A minibinder against an AMP-binding protein from Pectobacterium betavasculorum

The binder covered a largely hydrophobic surface of the AMP-binding protein of Pectobacterium betavasculorum, formed by several helices and bordered by strands and polar loops. It was a 75-residue minibinder that met this surface mainly through its first two helices. All structures and effects described here were computed from models of the interface, and none was measured.

Target sequence: THCIHEQFEAQAQARPDATAVVCQAQSLRYGELNARANQLAHWLIELGIRPDSRVAIALERSCELPVAILATLKASGGYVPLDPSYPQERLQYMLEDSEPAVLITTRALLPQLGELPQGLGLIVLDAESRPWEQCPSANISPARLGLTANHLAYIIYTSGSTGRPKGVMV

Starting binder sequence: QSNYYIFIEMVLKNFDFKSEYAKSNFYILVYFIRAVDDKEKYKKLAIKKLKKIAKEQGVEDSELYKEIIKMLDSL

Predicted structure:
Amino acid sequence: THCIHEQFEAQAQARPDATAVVCQAQSLRYGELNARANQLAHWLIELGIRPDSRVAIALERSCELPVAILATLKASGGYVPLDPSYPQERLQYMLEDSEPAVLITTRALLPQLGELPQGLGLIVLDAESRPWEQCPSANISPARLGLTANHLAYIIYTSGSTGRPKGVMV
Amino acid sequence: QSNYYIFIEMVLKNFDFKSEYAKSNFYILVYFIRAVDDKEKYKKLAIKKLKKIAKEQGVEDSELYKEIIKMLDSL
Repeated sequence: THCIHEQFEAQAQARPDATAVVCQAQSLRYGELNARANQLAHWLIELGIRPDSRVAIALERSCELPVAILATLKASGGYVPLDPSYPQERLQYMLEDSEPAVLITTRALLPQLGELPQGLGLIVLDAESRPWEQCPSANISPARLGLTANHLAYIIYTSGSTGRPKGVMV
Repeated sequence: QSNYYIFIEMVLKNFDFKSEYAKSNFYILVYFIRAVDDKEKYKKLAIKKLKKIAKEQGVEDSELYKEIIKMLDSL
């Protein structure tokens, strides 16, 4: 396979009990990480994520970060990383420019993002209501999504030579 | 303190400049390099491995390779 999420699925099948990520005092095993990513990916699809859709991810370093990234890739969305260390004005610009369909974040980070665009779907990973936890933990079939690799889109904002960030669609 | 290096290793192990996934896999690599505690170590590792792969694939003159190395150097 060529996609990162497909390579990860193979590892999760081969060694589900091996540690995949460690962050501070937390760790996730391959099977656990894969299952959580699958549940979140199914929820993203229910929220309407399609191959040209974008998912903004505003998370601190944690075991949740790879879960969110893998879930976005499994749902065939393009991800837009929003570094929480950026000033609020920059984060708001990135949200407006990238026009994501969904934002994945935490309760602690919501105030830092300021006013959110109208119609933005919201996934707060530590909210009291977490409906994705009722979604299947099985891998998402590429045929079920009608996807090709050409539909993957990634937006990375970089400092240009003029100092203004630029979105790069991939 | 944080350890995402397996994702860095996954991208680098099978990186293929000729693949339609090359650009998207590279941007995932950049994301994780920026997220790990030892950024300079993995930045240097990525540059070293990607130069080797590009030489093996005969793509050192390609615009994609040049863009990738330029972006890694600027991290």

Each design was made from the best one so far, called the reference, and compared with it. Residues belong to the binder unless marked as the target's.

The first design made the change Y27→L in helix 2, where tyrosine had packed against target I156 and V170 and formed a backbone hydrogen bond to target Y79. The complex was predicted to form more readily, and this design became the reference. Leucine kept both packing partners and added packing and a backbone hydrogen bond with target Y154. A smaller aliphatic side chain may have seated the helix better on this hydrophobic patch.

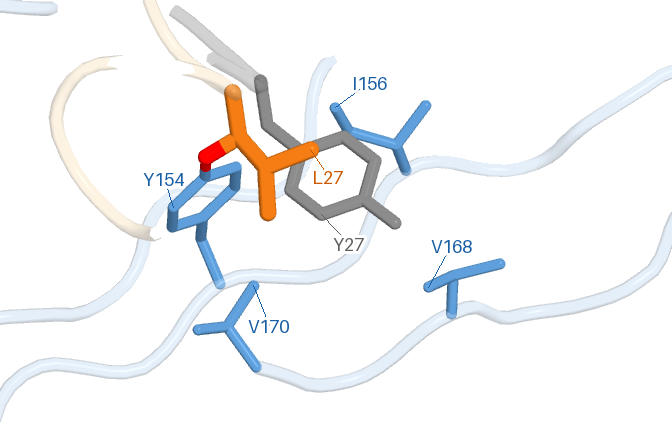
Y27→L beside target Y154, I156, V168 and V170, with the old side chain in gray, the new one in orange and target residues in blue. Here and below, any dashes link polar atoms that lie close in one sampled model; a bond that most other predictions lack is treated as absent in the text.

R34→K replaced a helix 2 arginine that only grazed target R61, I156, Y157 and T158. Modelled affinity came out higher, and the change was kept. Residue 34 now made a backbone hydrogen bond to target R61, so the slimmer lysine may have let the helix settle closer while keeping its charge.

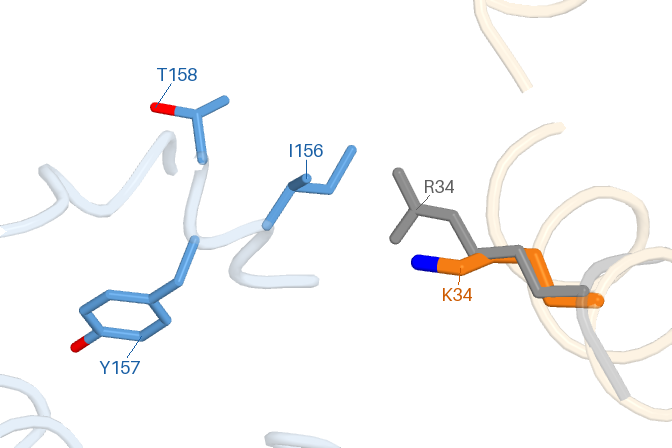
R34→K with target I156, Y157 and T158.

I6→N and N14→I were made together in helix 1. I6 had rested on target Y30, while N14 had no lasting contact. The predicted outcome was a large loss of binding, and neither was kept. N6 hydrogen-bonded to the backbone of target T19 and packed against target A20, and I14 reached target Q7. However, F7 lost target P66 and K13 came near the like charge of target R15. The pairing left the cause unresolved.

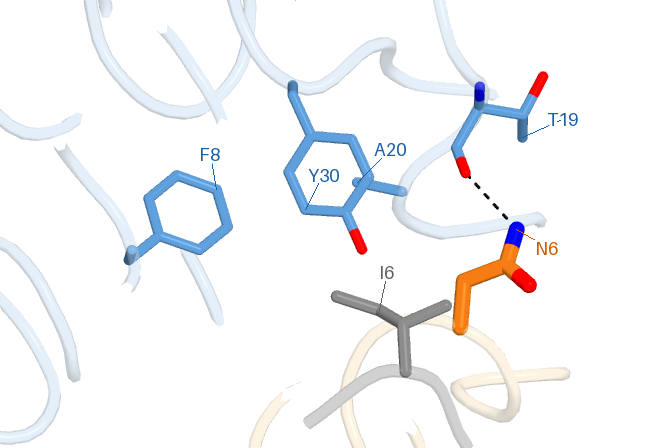
I6→N with target F8, T19, A20 and Y30.

S24→R lengthened a helix 2 residue that had lain against target L152. The prediction was a loss of affinity, so the reference stood. Arginine met target A153 and the binder shifted, giving F32 new hydrophobic contacts but breaking the backbone hydrogen bonds from Q1 and N3 to target Q24 and V22. There was probably too little room for so long a side chain.

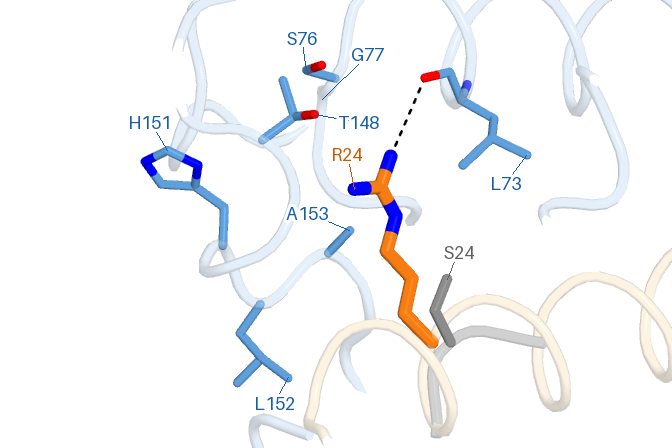
S24→R with target L73, H151, L152 and A153.

I6→N was next paired with Y21→M in helix 2. The isoleucine had touched target Y30, and the tyrosine target H2, C3 and A149. This variant was expected to bind more weakly and was set aside. N6 again bonded to the backbone of target T19, M21 kept only target H2 and C3, and L27 and I28 lost backbone hydrogen bonds to target Y79. As the change shared by two weaker designs, I6→N came under suspicion.

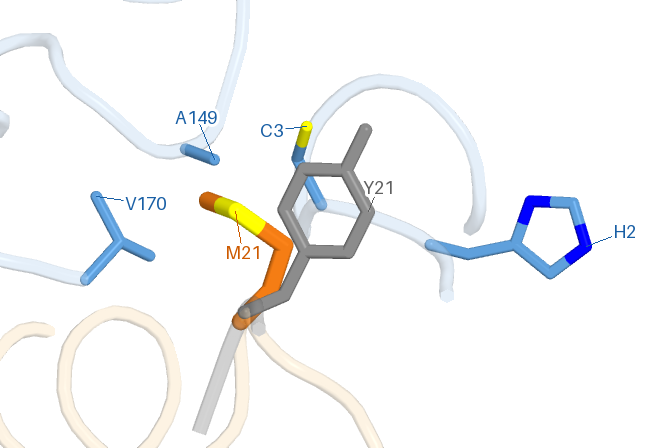
Y21→M with target H2, C3, A149 and V170.

S24→N placed an amide where serine had contacted target L152. The complex was predicted to form far less readily, and the change was dropped. The binder could not be placed with confidence, leaving no contacts to interpret. Together with the arginine result, this suggested that position 24 needed to stay small.

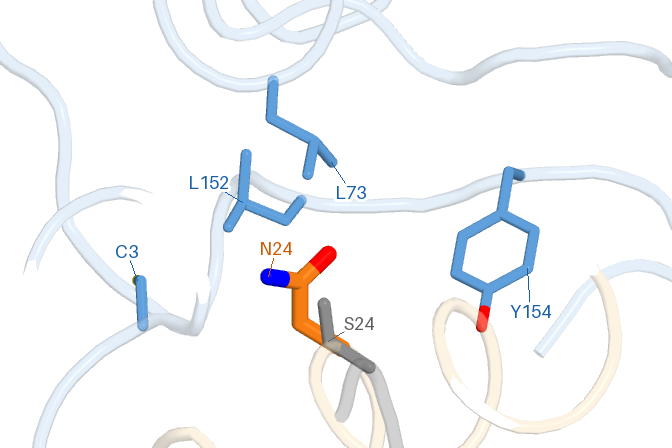
S24→N, overlaid on the reference pose, with target C3, L73, L152 and Y154.

D37→N altered the loop after helix 2, where aspartate had formed a salt bridge with target R61. Affinity appeared lower in the model, and aspartate was retained. Asparagine still hydrogen-bonded to that arginine, while I28 lost its backbone bond to target Y79. Because the two side chains are similar in size, the missing negative charge was the likely cause.

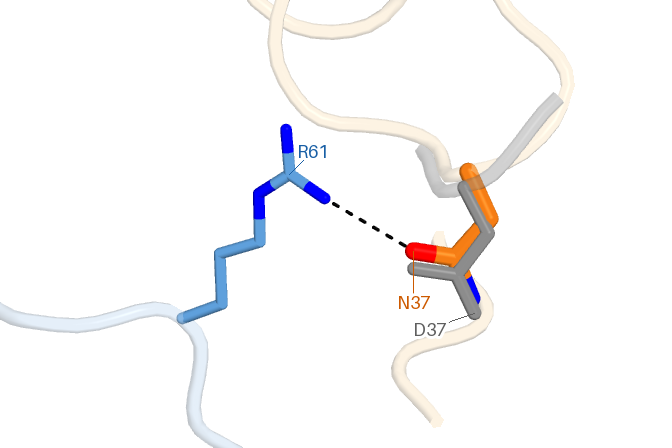
D37→N with target R61.

Y21→H was combined with L27→Y, a return to the starting residue. Y21 had packed against target H2, C3 and A149, and L27 against target Y154 and I156, with a backbone bond to target Y79. The computed outcome was a loss of binding, and the reference was unchanged. H21 gave up target H2, and Y27 exchanged target Y154 for V170 and lacked the backbone bond. This agreed with the earlier preference for leucine, although histidine may also have contributed.

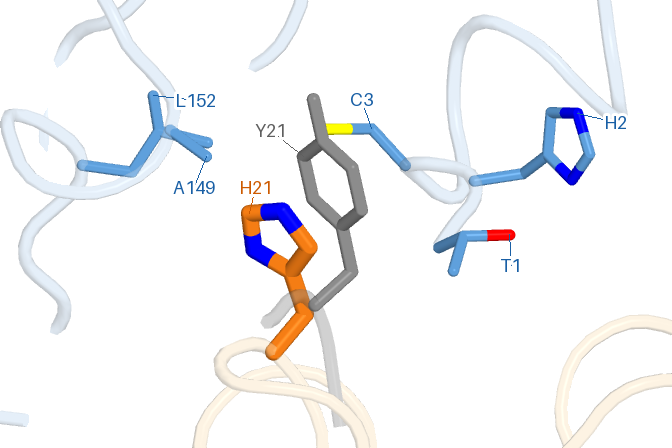
Y21→H with target T1, H2, C3, A149 and L152.

N14→I and Y21→M were then combined. N14 had lacked a steady partner, and Y21 had contacted target H2, C3 and A149. A gain of affinity was predicted, and both were carried forward. I14 packed against target H2, I4 and Q7, while M21 touched only target H2. The added hydrophobic packing at position 14 was a plausible reason, though neither change was tested alone. Each had fared worse alongside I6→N, which further implicated that change.

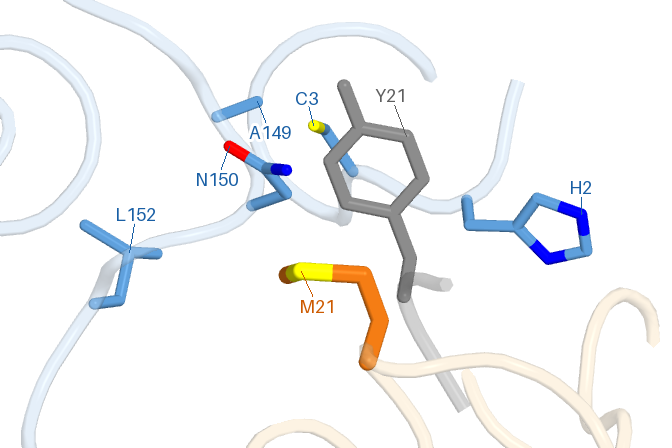
Y21→M with target H2, C3, A149, N150 and L152.

Q1→N shortened the N-terminal residue, whose backbone had hydrogen-bonded to that of target Q24. The variant was expected to bind about as tightly as the reference and was not adopted. The bond persisted, presumably because a link between backbones depends little on the side chain.

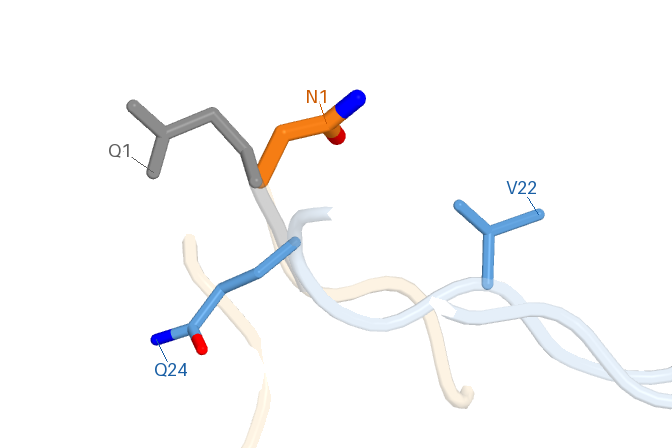
Q1→N with target V22 and Q24.

M21→N and D37→S changed a residue touching target H2 and the salt-bridge partner of target R61. The complex was predicted to form much less readily, and both were discarded. No reliable binding position emerged. Removing the charge at 37 had already been unfavorable, but the share due to a polar residue at 21 could not be separated.

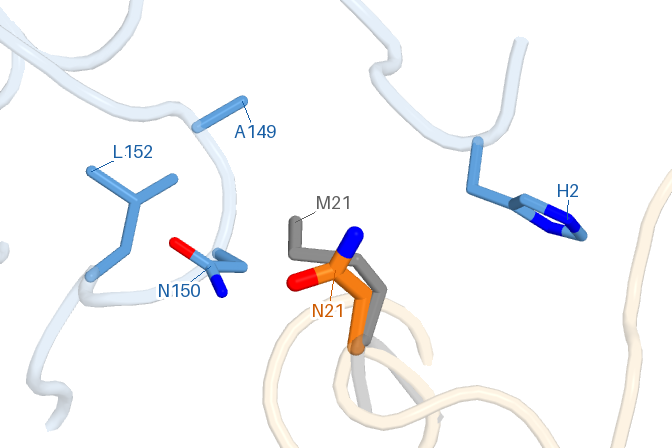
M21→N, overlaid on the reference pose, with target H2, A149, N150 and L152.

N3→L and M10→L introduced two leucines. N3, just before helix 1, had bonded backbone to backbone with target V22, and M10 had packed against target F8 and Q11. Modelled affinity was far lower, and neither was retained. The arrangement of the complex became uncertain. Leucine might have disturbed the backbone pairing or fitted less well than flexible methionine, but no contacts were available to decide.

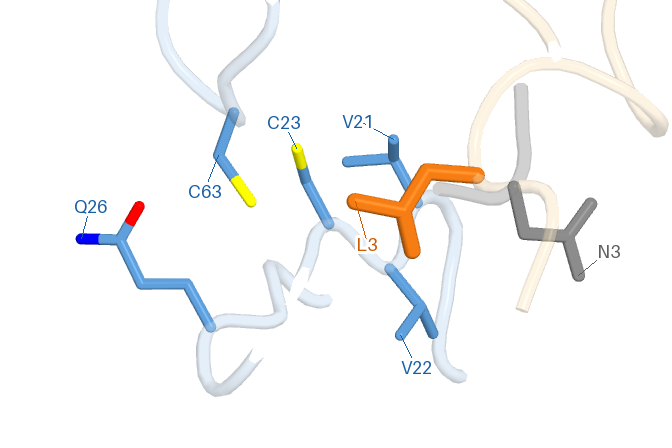
N3→L, overlaid on the reference pose, with target V21, V22, C23, Q26 and C63.

E20→L and Y31→L were made together. E20, in the loop before helix 2, had just brushed target N150, while Y31, within that helix, had packed against target L65, I69 and P81. The predicted result was weaker binding, so the reference remained. L20 still made little contact, and L31 lay against target Y79 and P81, having lost target L65 and I69. Leucine may have suited this site poorly, though either change could have been responsible.

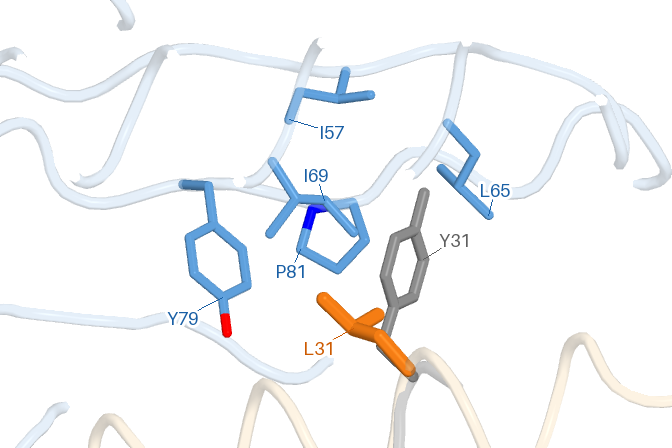
Y31→L with target I57, L65, I69, Y79 and P81.

Y31→V, made alone, replaced the same ring lying against target L65, I69 and P81. The prediction was a gain of affinity, and this became the reference. Valine touched only target P81, but L27 gained packing against target Y79 and P81, and K34 formed a salt bridge with target D83. A short, β-branched side chain seems to have helped its neighbors engage, so fewer contacts at one position did not imply a poorer interface.

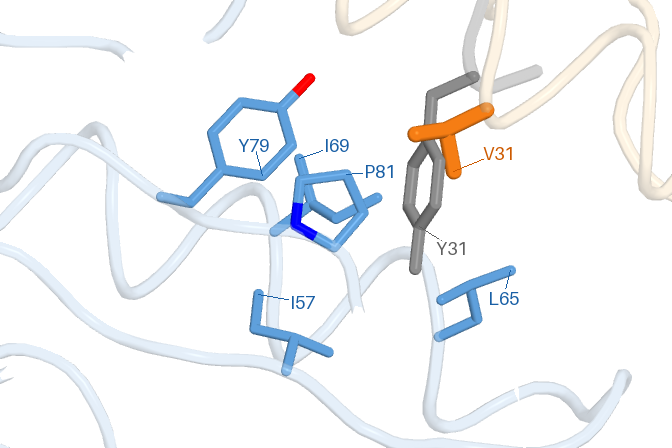
Y31→V with target I57, L65, I69, Y79 and P81.

S19→T was paired with K34→Y. S19, in the loop between the two helices, had no persistent contact, whereas K34 had a salt bridge to target D83 and a hydrogen bond to target Y86. The variant was expected to bind far more weakly and was not pursued. The model gave no dependable placement. Tyrosine could not have kept the salt bridge, but the loop change may also have mattered.

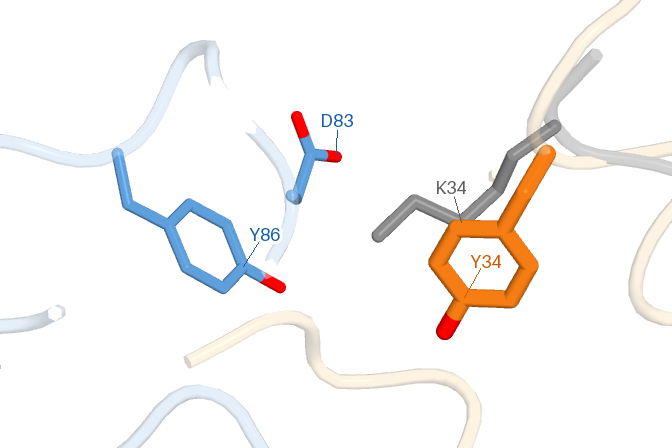
K34→Y, overlaid on the reference pose, with target D83 and Y86.

S19→D put a negative charge at that loop position, where serine had no regular partner on the target. The complex was predicted to form far less readily, and serine stayed. Again the binder had no well-defined position, and contacts did not explain the result. Serine may have supported the shape of the loop.

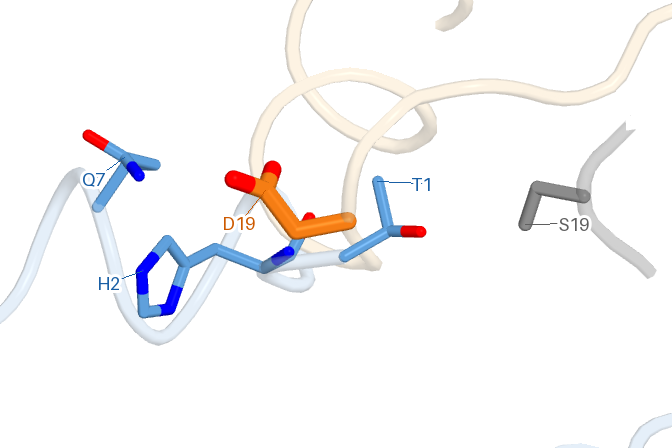
S19→D, overlaid on the reference pose, with target T1, H2 and Q7.

F7→Y and V31→T each introduced a hydroxyl group. F7, in helix 1, had packed against target F8, P66 and L70, and V31 against target P81. Modelled affinity was higher, and both were kept. Y7 retained target F8 and P66 and hydrogen-bonded to the backbone of target A20. T31 packed against target L65 and Y79 and hydrogen-bonded to the latter. Both side chains stayed close to their former shapes while finding polar partners, which probably helped, although neither could be credited alone.

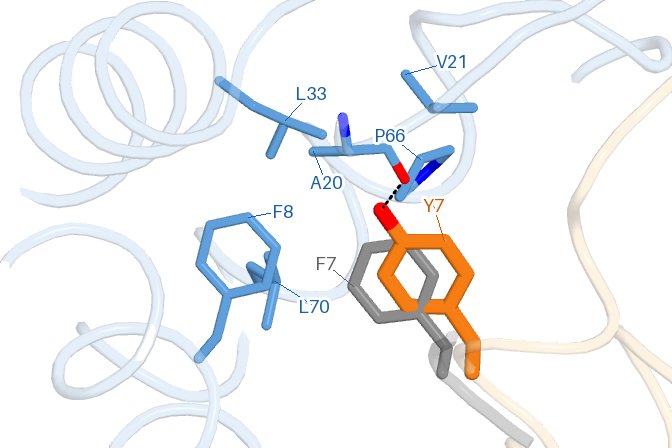
F7→Y with target F8, A20, V21, L33, P66 and L70.

That design was the best overall, with a confidently modelled interface and far stronger predicted binding than the start. It carried F7→Y, N14→I, Y21→M, Y27→L, Y31→T and R34→K.

Final binder sequence: QSNYYIYIEMVLKIFDFKSEMAKSNFLILVTFIKAVDDKEKYKKLAIKKLKKIAKEQGVEDSELYKEIIKMLDSL

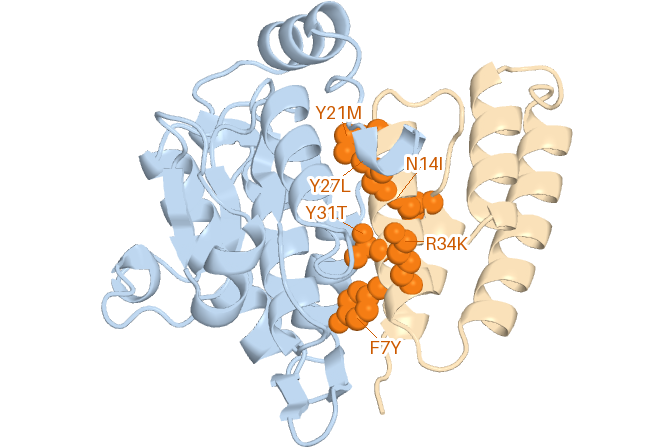
The final complex, with the target in pale blue, the binder in pale orange and side chains that differ from the start as orange spheres.

The predictions favored a hydrophobic center held by polar contacts at its edges. In helix 1, the best design had an aromatic residue at 7 against target F8 and P66, with M10, V11 and I14 around target I4. In helix 2, leucine was preferred to tyrosine at 27, and a small β-branched residue at 31, beside target Y79 and P81, while I28 and F32 covered target I69 and its neighbors. At the edges, the favored designs kept backbone bonds from positions 1 and 3 to target Q24 and V22, lysine at 34 for target D83 and Y86, and a negative charge at 37 for target R61. The predictions argued against enlarging S24, placing aspartate at 19 or neutralizing D37. Less certainly, because they were tried only in pairs, they disfavored asparagine at 6, tyrosine at 34 and leucines at both 3 and 10.